The target is mannose-6-phosphate isomerase from Actinomycetes.

Target sequence: MTAEPVSGPDRRSAPAATSAPAATPASAGSAHAVPEAAAAEPPRGAWANPVDLKAAFDSFEALWSPRIVARVNDYDIRIAKVAGEHVWHTHSDTDELFLVLAGTLHVAVRDEPGKGERVIILNRGEIFVVPRGVEHRPASPAGASILLVEPRGTLSVGDRHDLLPDHVEATTGHALA

Starting minibinder: MTREEKEERYREFKESLRYAFRDYLENGGRYAVPGSSIPTNPNELSDEEYEVYKRADREAWEEVQR

Predicted complex (target, then binder):
């Protein structure tokens, strides 16, 4: 299975501000974030101001296409608009937290061998953690806006997954536009 | 909200939710249609409106599952 993100966030390449940009990289020379970054910038950008989630949700329309809005230690805080079904998948080594911000999320899980599935329904303000190794399929029959917490670099369709339908993207998350 | 206002909002939500739920079930979840019924913003509904929505969502879902 190959991840083929529609767009890839890349912290190192874009703002490799050879002359000014951002959270790259910045690598270069002894202190080069390169070296110019030693003069320039790990920019304070994102941490200096709160993230307005209303504005963040207003900035994109794509479904099942998580945006990374913050990072805490090695974890992404991601948001997504979702409707319909995602795909059955598993994360072998990572837990996944869901929080519903608007609408309703159904999380189907297969947590007992041979017993089929059960569905956890999350309403606004509710949190649910799918433990590593548990096969699950998120869905939202009428749509939802959700927040996710999982380690940076985690693939949206997990380490193992069913065949991807056309509407499901394999991605490690997108930067906000 | 007055009782009458809540019932009117309930009927509006439930009609939209029934449509979305039937579409979801008929198409196996593949063709969820983004539209005005999809909550796109965390603060779109007041707390009182959300309680009406939550009731409509639960009841419409139970109905289509029968």
């Amino acid at each position: 299975m190959t991840a083929e993100p529609v767009s890839g966030p890349d912290r190192r390449s874009a703002p490799a501000a050879t002359s000014a940009p951002a959270a790259t990289p910045a690598s270069a020379g002894s202190a080069h974030a390169v070296p110019e970054a030693a003069a320039a910038e790990p920019p304070r950008g994102a941490w200096a101001n709160p993230v307005d989630l209303k504005a963040a949700f207003d900035s994109f329309e794509a479904l099942w296409s998580p945006r990374i809005v913050a990072r805490v230690n090695d974890y992404d805080i991601r948001i997504a608009k979702v409707a319909g079904e995602h795909v059955w998948h598993t994360h072998s080594d990572t837990d996944e937290l869901f929080l519903v911000l608007a609408g309703t999320l159904h999380v189907a899980v297969r947590d007992e061998p041979g017993k089929g599935e059960r569905v956890i329904i999350l309403n606004r303000g509710e949190i649910f953690v799918v433990p590593r190794g548990v096969e699950h399929r998120p869905a939202s029959p009428a749509g939802a806006s959700i927040l996710l917490v999982e380690p940076r670099g985690t693939l949206s369709v997990g380490d193992r997954h069913d065949l991807l339908p056309d509407h499901v993207e394999a991605t490690t998350g997108h930067a906000l536009a | 909200m007055t009782r009458e206002e809540k019932e009117e909002r309930y009927r509006e939500f439930k009609e939209s939710l029934r449509y979305a739920f039937r579409d979801y079930l008929e198409n196996g979840g593949r063709y969820a249609v983004p539209g005005s019924s999809i909550p796109t913003n965390p603060n779109e509904l007041s707390d009182e409106e959300y309680e009406v929505y939550k009731r409509a969502d639960r009841e419409a879902w139970e109905e289509v599952q029968r």

All structures and binding effects described here are computed predictions, not measurements.

## Variant 1

In the binder, Leu17Met/Pro42Ile/Trp61Ala replaces a leucine grazing target Ala142, a proline against target Phe57 and Leu101, and a tryptophan against target His106 and Pro141. Predicted binding is much weaker than for the starting design, the first incumbent. No reliable pose emerges. Losing the broad indole ring is a plausible cause, although the changes cannot be separated.

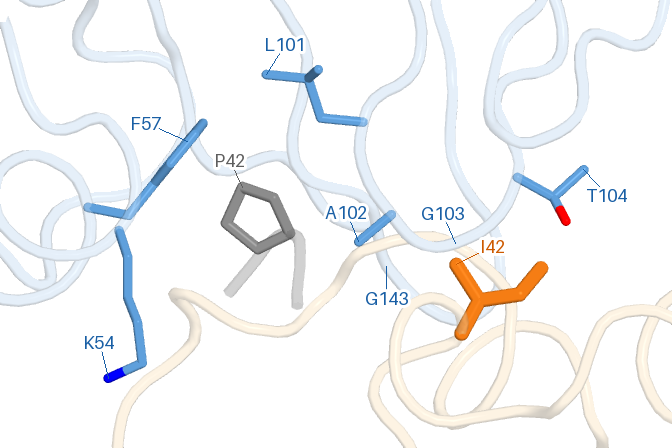
Pro42Ile near target Phe57 and Leu101, with the old side chain gray, the new one orange and target residues blue. Each close-up shows one of several predicted models, with close polar atoms joined by dashes; the description keeps to bonds found in a majority of the models.

## Variant 2

Phe21Met/Lys54His/Trp61Asn changes two aromatic residues resting on target Pro141 and a lysine against target Asn123. The modelled interface deteriorates sharply. The binder has no dependable placement, perhaps because Pro141 loses two nonpolar partners together.

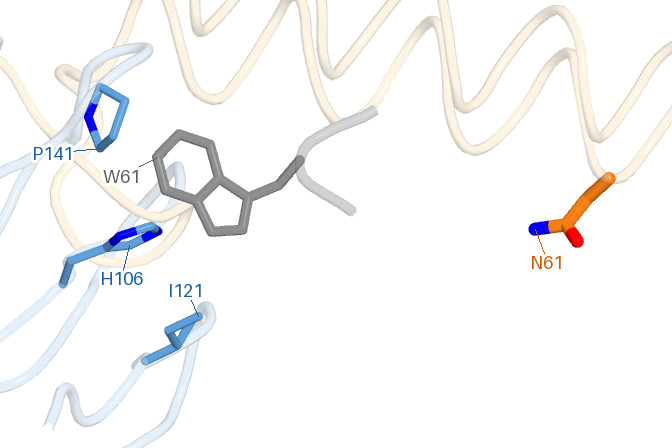
Trp61Asn beside target His106, Ile121 and Pro141.

## Variant 3

Arg30Lys/Asn43Leu/Asp57Tyr alters an arginine brushing target His167, an asparagine without a steady partner, and a helix 3 aspartate hydrogen-bonded to target Thr104. This variant is predicted to bind more tightly and becomes the incumbent. Binder Tyr57 lies against target Thr104 and hydrogen-bonds to His106, while the other two positions gain no contacts. The tyrosine probably contributes most, its ring adding packing surface and its hydroxyl adding reach, though it is not tested alone.

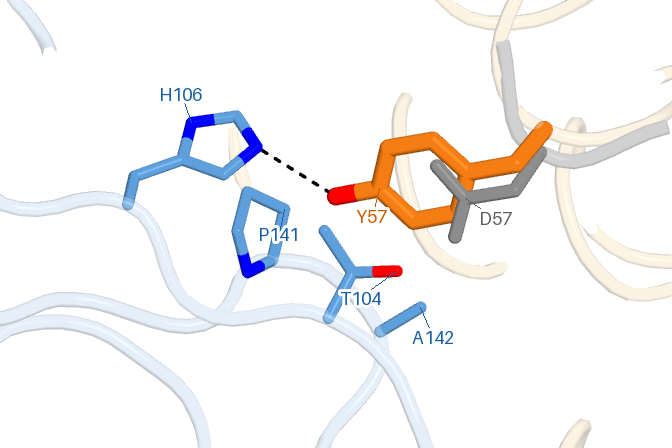
Asp57Tyr beside target Thr104 and His106.

## Variant 4

Leu17Phe/Lys30Met changes residues that only skim target Ala142 and His167, respectively. The pair is predicted to weaken binding greatly. No trustworthy pose remains, which such faint original contacts do not explain.

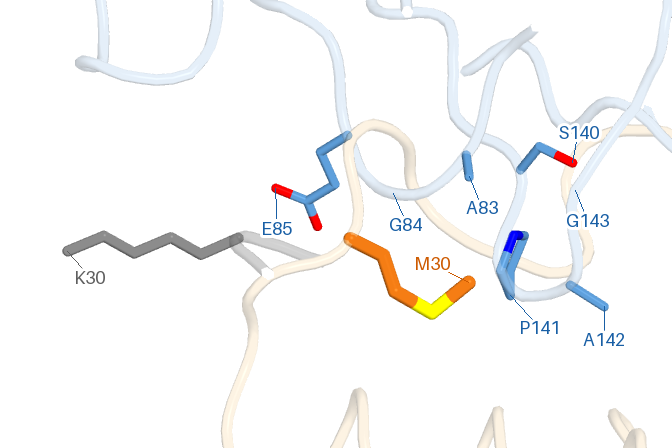
Lys30Met with target Glu85, Pro141 and Ala142.

## Variant 5

Pro34Leu/Ser46Pro/Tyr57Gln replaces a loop proline on target Leu63, a serine grazing target Arg124, and the tyrosine spanning target Thr104 and His106. Predicted binding is far weaker. The pose is uncertain; losing the ring may matter, as may constraining a loop with a new proline.

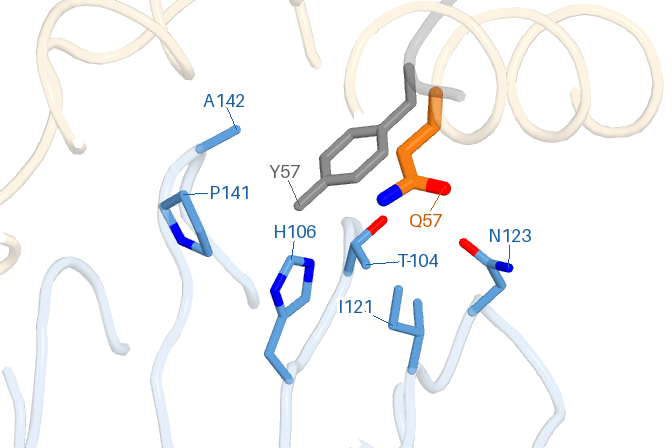
Tyr57Gln near target Thr104 and His106.

## Variant 6

Ala20Trp/Asn41Lys/Tyr57Glu changes the same tyrosine, an alanine against target Ala142, and an asparagine lightly touching target Lys54, Asp58 and Ala102. The modelled interface deteriorates severely. With no settled pose, crowding by tryptophan and lost tyrosine packing are both possible explanations.

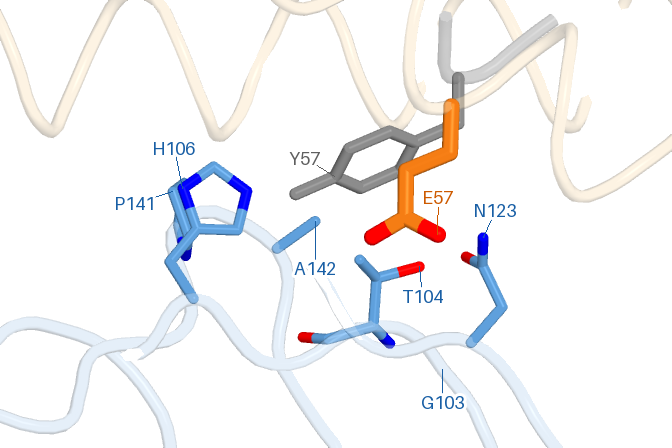
Tyr57Glu near target Thr104 and His106.

## Variant 7

Lys30Glu/Tyr53Arg/Lys54Arg alters the lysine brushing target His167 and two helix 3 residues against target Gly103 and Asn123. The variant is predicted to bind much more weakly. It cannot be placed reliably, possibly because a flexible, charged arginine covers the exposed backbone of Gly103 less well than a flat ring.

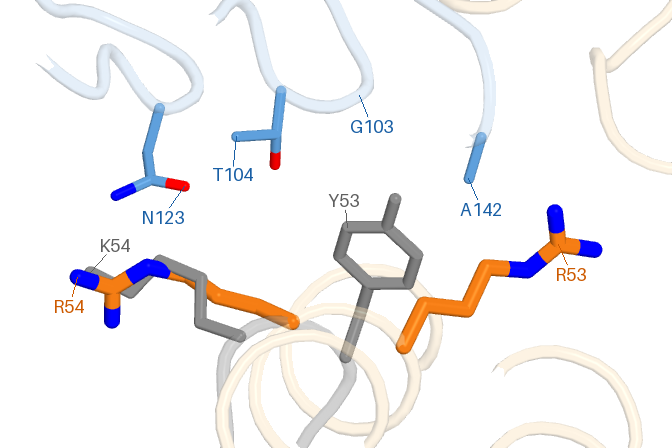
Tyr53Arg/Lys54Arg near target Gly103 and Asn123.

## Variant 8

Ile38Val/Leu45Ile/Tyr57Glu changes an isoleucine skimming target Ala142 and Gly143, a leucine whose backbone bonds to target Arg124, and the tyrosine on target Thr104 and His106. Predicted binding is much weaker. No convincing pose forms, and the missing tyrosine is again a suspect.

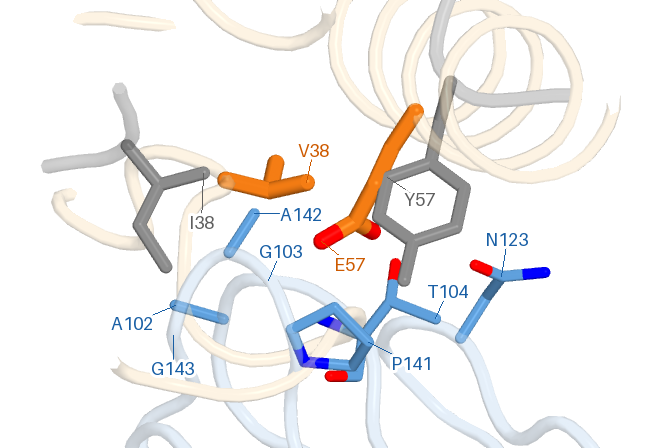
Ile38Val/Tyr57Glu with target Thr104, Ala142 and Gly143.

## Variant 9

Phe21Ala/Lys30Pro/Pro39Gln replaces a ring on target Pro141 and residues marginally contacting target His167 and Ala102. These changes are predicted to weaken binding severely. The binder's position is unresolved; lost aromatic packing or a backbone reshaped by the proline changes could be responsible.

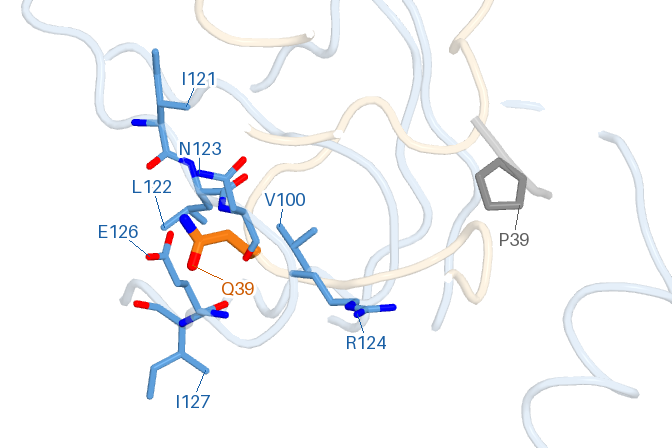
Pro39Gln with target Asn123 and Arg124.

## Variant 10

Pro39Leu/Pro42Gly removes two helix 2 prolines, the first grazing target Ala102 and the second resting on target Phe57 and Leu101. The modelled interface improves greatly, making this the incumbent.

The pose shifts, and binder Leu39 lies against target Lys81, Gly143 and Ala144. Binder Gly42 makes little contact, but its neighbor Leu43, carried from variant 3, takes over target Phe57 and Leu101. Binder Pro34 also reaches target Glu61. Removing the rigid prolines plausibly lets this segment present both leucines to the target.

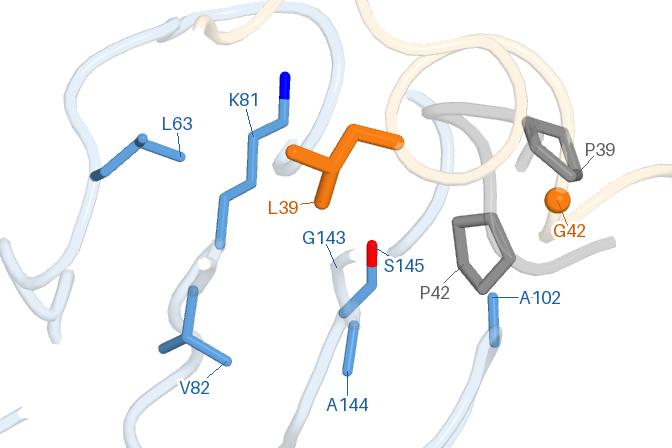
Pro39Leu/Pro42Gly with target Lys81, Ala102, Gly143 and Ala144.

## Variant 11

Tyr24Phe/Tyr57Gln changes two tyrosines. The first covers target Gly84, Glu85, Ala139 and Pro141 and hydrogen-bonds to Glu85; the second spans target Thr104 and His106. Predicted binding is far weaker.

Binder Phe24 keeps most of the packing but has no hydroxyl for Glu85. Binder Gln57 touches and hydrogen-bonds to Thr104 but misses His106, and binder Tyr50 loses its bond to the backbone of target Arg124. Together, these losses suggest that packing alone cannot replace well-placed hydroxyls.

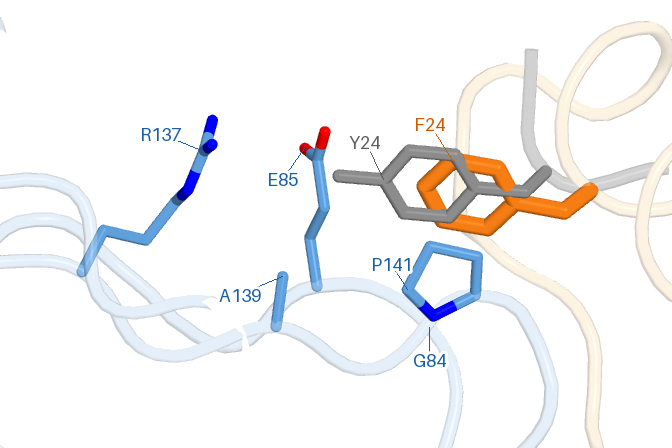
Tyr24Phe beside target Gly84, Glu85 and Pro141.

## Variant 12

Phe21Val/Gly28Ala/Ser46Asn alters the ring on target Pro141, a glycine skimming target Gly84 and Glu85, and a serine whose backbone bonds to target Arg124. The modelled interface deteriorates greatly. As with the other variants lacking binder Phe21, no reliable pose appears, which implicates that ring without isolating it.

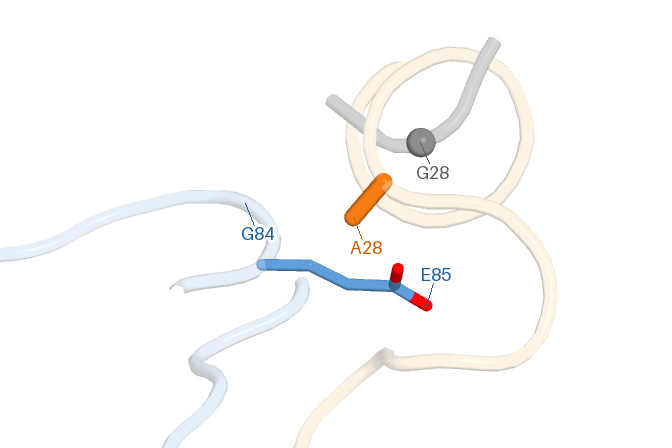
Gly28Ala beside target Gly84 and Glu85.

## Variant 13

Gly29Asn/Asp47Asn/Tyr50Gln changes a glycine grazing target Gly84 and two partners of target Arg124. The aspartate forms a salt bridge with that arginine, while the tyrosine lies against it and bonds to its backbone and that of target Gly103. The variant is predicted to bind far more weakly.

In a shifted pose, binder Asn29 meets target Ala102, but binder Asn47 and Gln50 have no steady partners, and loop contacts with target Ala83 and Glu61 disappear. Removing both charge and ring probably releases an anchor.

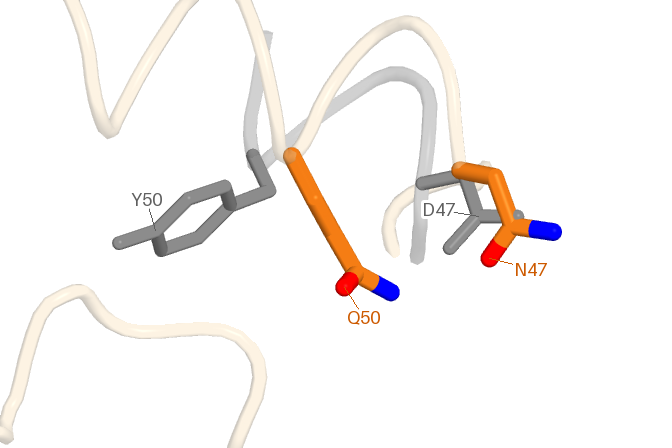
Asp47Asn/Tyr50Gln, with no target residue close enough to draw.

## Variant 14

Gly28Pro/Leu39Pro replaces the glycine near target Gly84 and Glu85 and the leucine on target Lys81, Gly143 and Ala144. Predicted binding is much weaker. Neither proline holds a contact, and the pose moves, separating binder Pro34 from target Glu61 and binder Ile38 from target Gly103. This fits the idea that proline at 39 restricts helix 2 unfavorably, although Pro28 may also contribute.

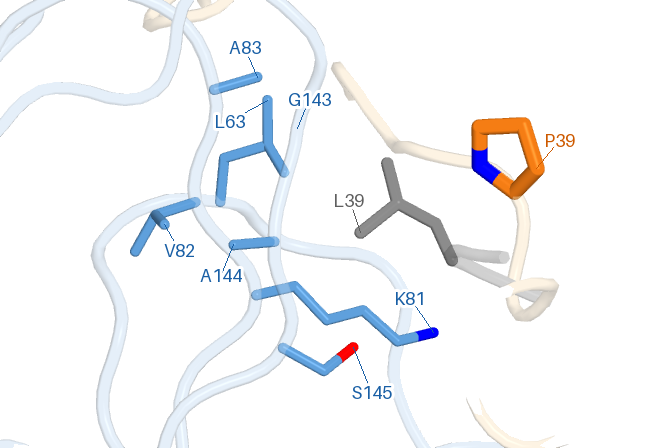
Leu39Pro with target Lys81, Gly143 and Ala144.

## Variant 15

Glu44Asp/Leu45Phe/Tyr53Phe changes a glutamate salt-bridged to target Lys54, the leucine backbone-bonded to target Arg124, and a tyrosine now only brushing target Gly103, Thr104 and Ala142. Predicted binding is essentially unchanged, and the incumbent stays.

The salt bridge and backbone bond survive, and binder Phe53 rests on Gly103, though binder Pro34 and Ile38 lose some packing. Preserving the charge and the ring probably explains the tolerance, and a backbone bond needs no particular side chain.

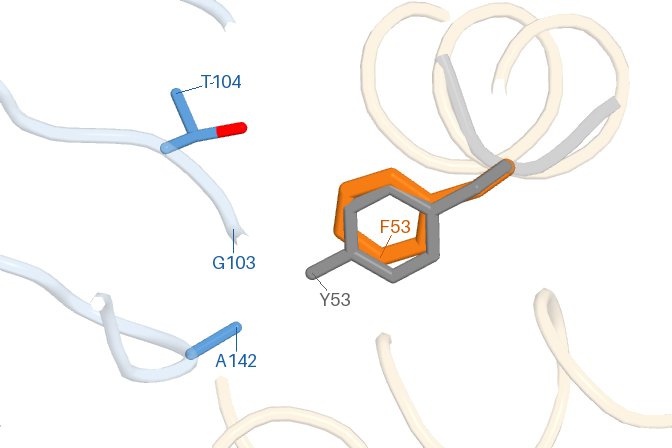
Tyr53Phe beside target Gly103, Thr104 and Ala142.

## Variant 16

Pro34Val/Gly35Pro/Leu45Met alters a proline on target Glu61 and Leu63, a glycine without a steady partner, and the leucine bonded through its backbone to target Arg124. The modelled interface improves, and all three changes are kept.

The pose shifts: binder Val34 meets target Ala142 and Gly143, binder Pro35 joins it on Ala142, and Met45 retains the backbone bond. Binder Gly29 and Tyr53 gain hydrogen bonds to target Glu85 and Thr104, respectively, and binder Ala32 reaches target Pro141. Binder Ala20, Ile38 and Leu39 each lose a contact. Moving the proline along by one residue may shape the loop to fit this small nonpolar patch.

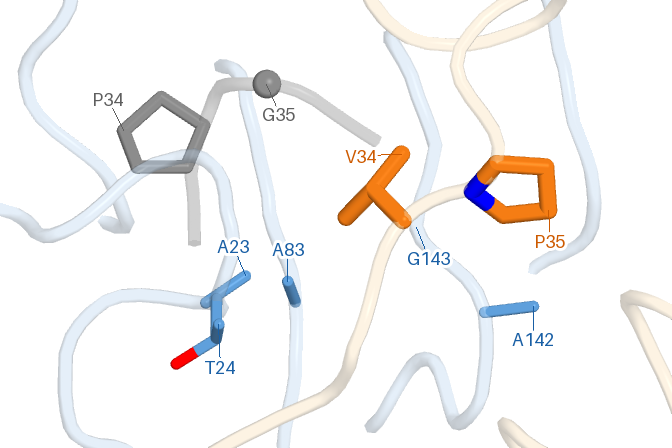
Pro34Val/Gly35Pro beside target Ala142 and Gly143.

## What the target favors

Variant 16 is the best design overall and is predicted to bind far more tightly than the start. It carries Arg30Lys/Pro34Val/Gly35Pro/Pro39Leu/Pro42Gly/Asn43Leu/Leu45Met/Asp57Tyr.

Final sequence: MTREEKEERYREFKESLRYAFRDYLENGGKYAVVPSSILTNGLEMSDEEYEVYKRAYREAWEEVQR

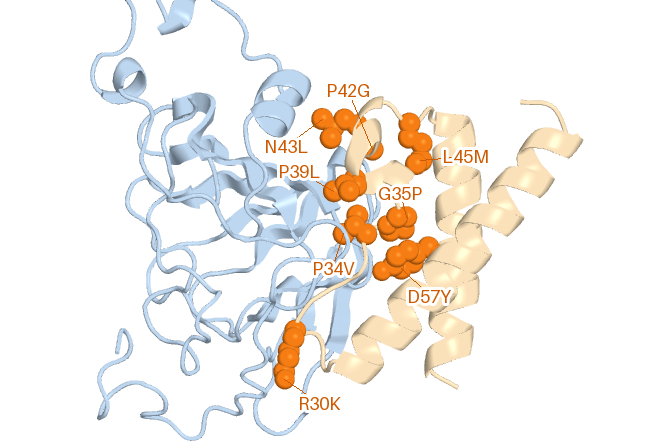
The final complex, with the target pale blue, the binder pale orange and side chains that differ from the start as orange spheres.

The predictions favor aromatic residues at binder positions 21, 24 and 61 around target Pro141, with a hydroxyl at 24 for target Glu85. Along binder helix 3, they favor Asp47 and Tyr50 for target Arg124, a ring at 53 over target Gly103, and Tyr57 across target Thr104 and His106.

Between these groups, the preferred binder has Val34 and Pro35 against target Ala142, no prolines at 39 and 42, a leucine at 43 for target Phe57, and an acid at 44 for target Lys54. Position 45 binds through its backbone and accepts several hydrophobic side chains.

Because changes come in groups, each preference is an inference. The clearest predicted risks are removing interface rings, neutralizing binder Asp47 and returning proline to position 39.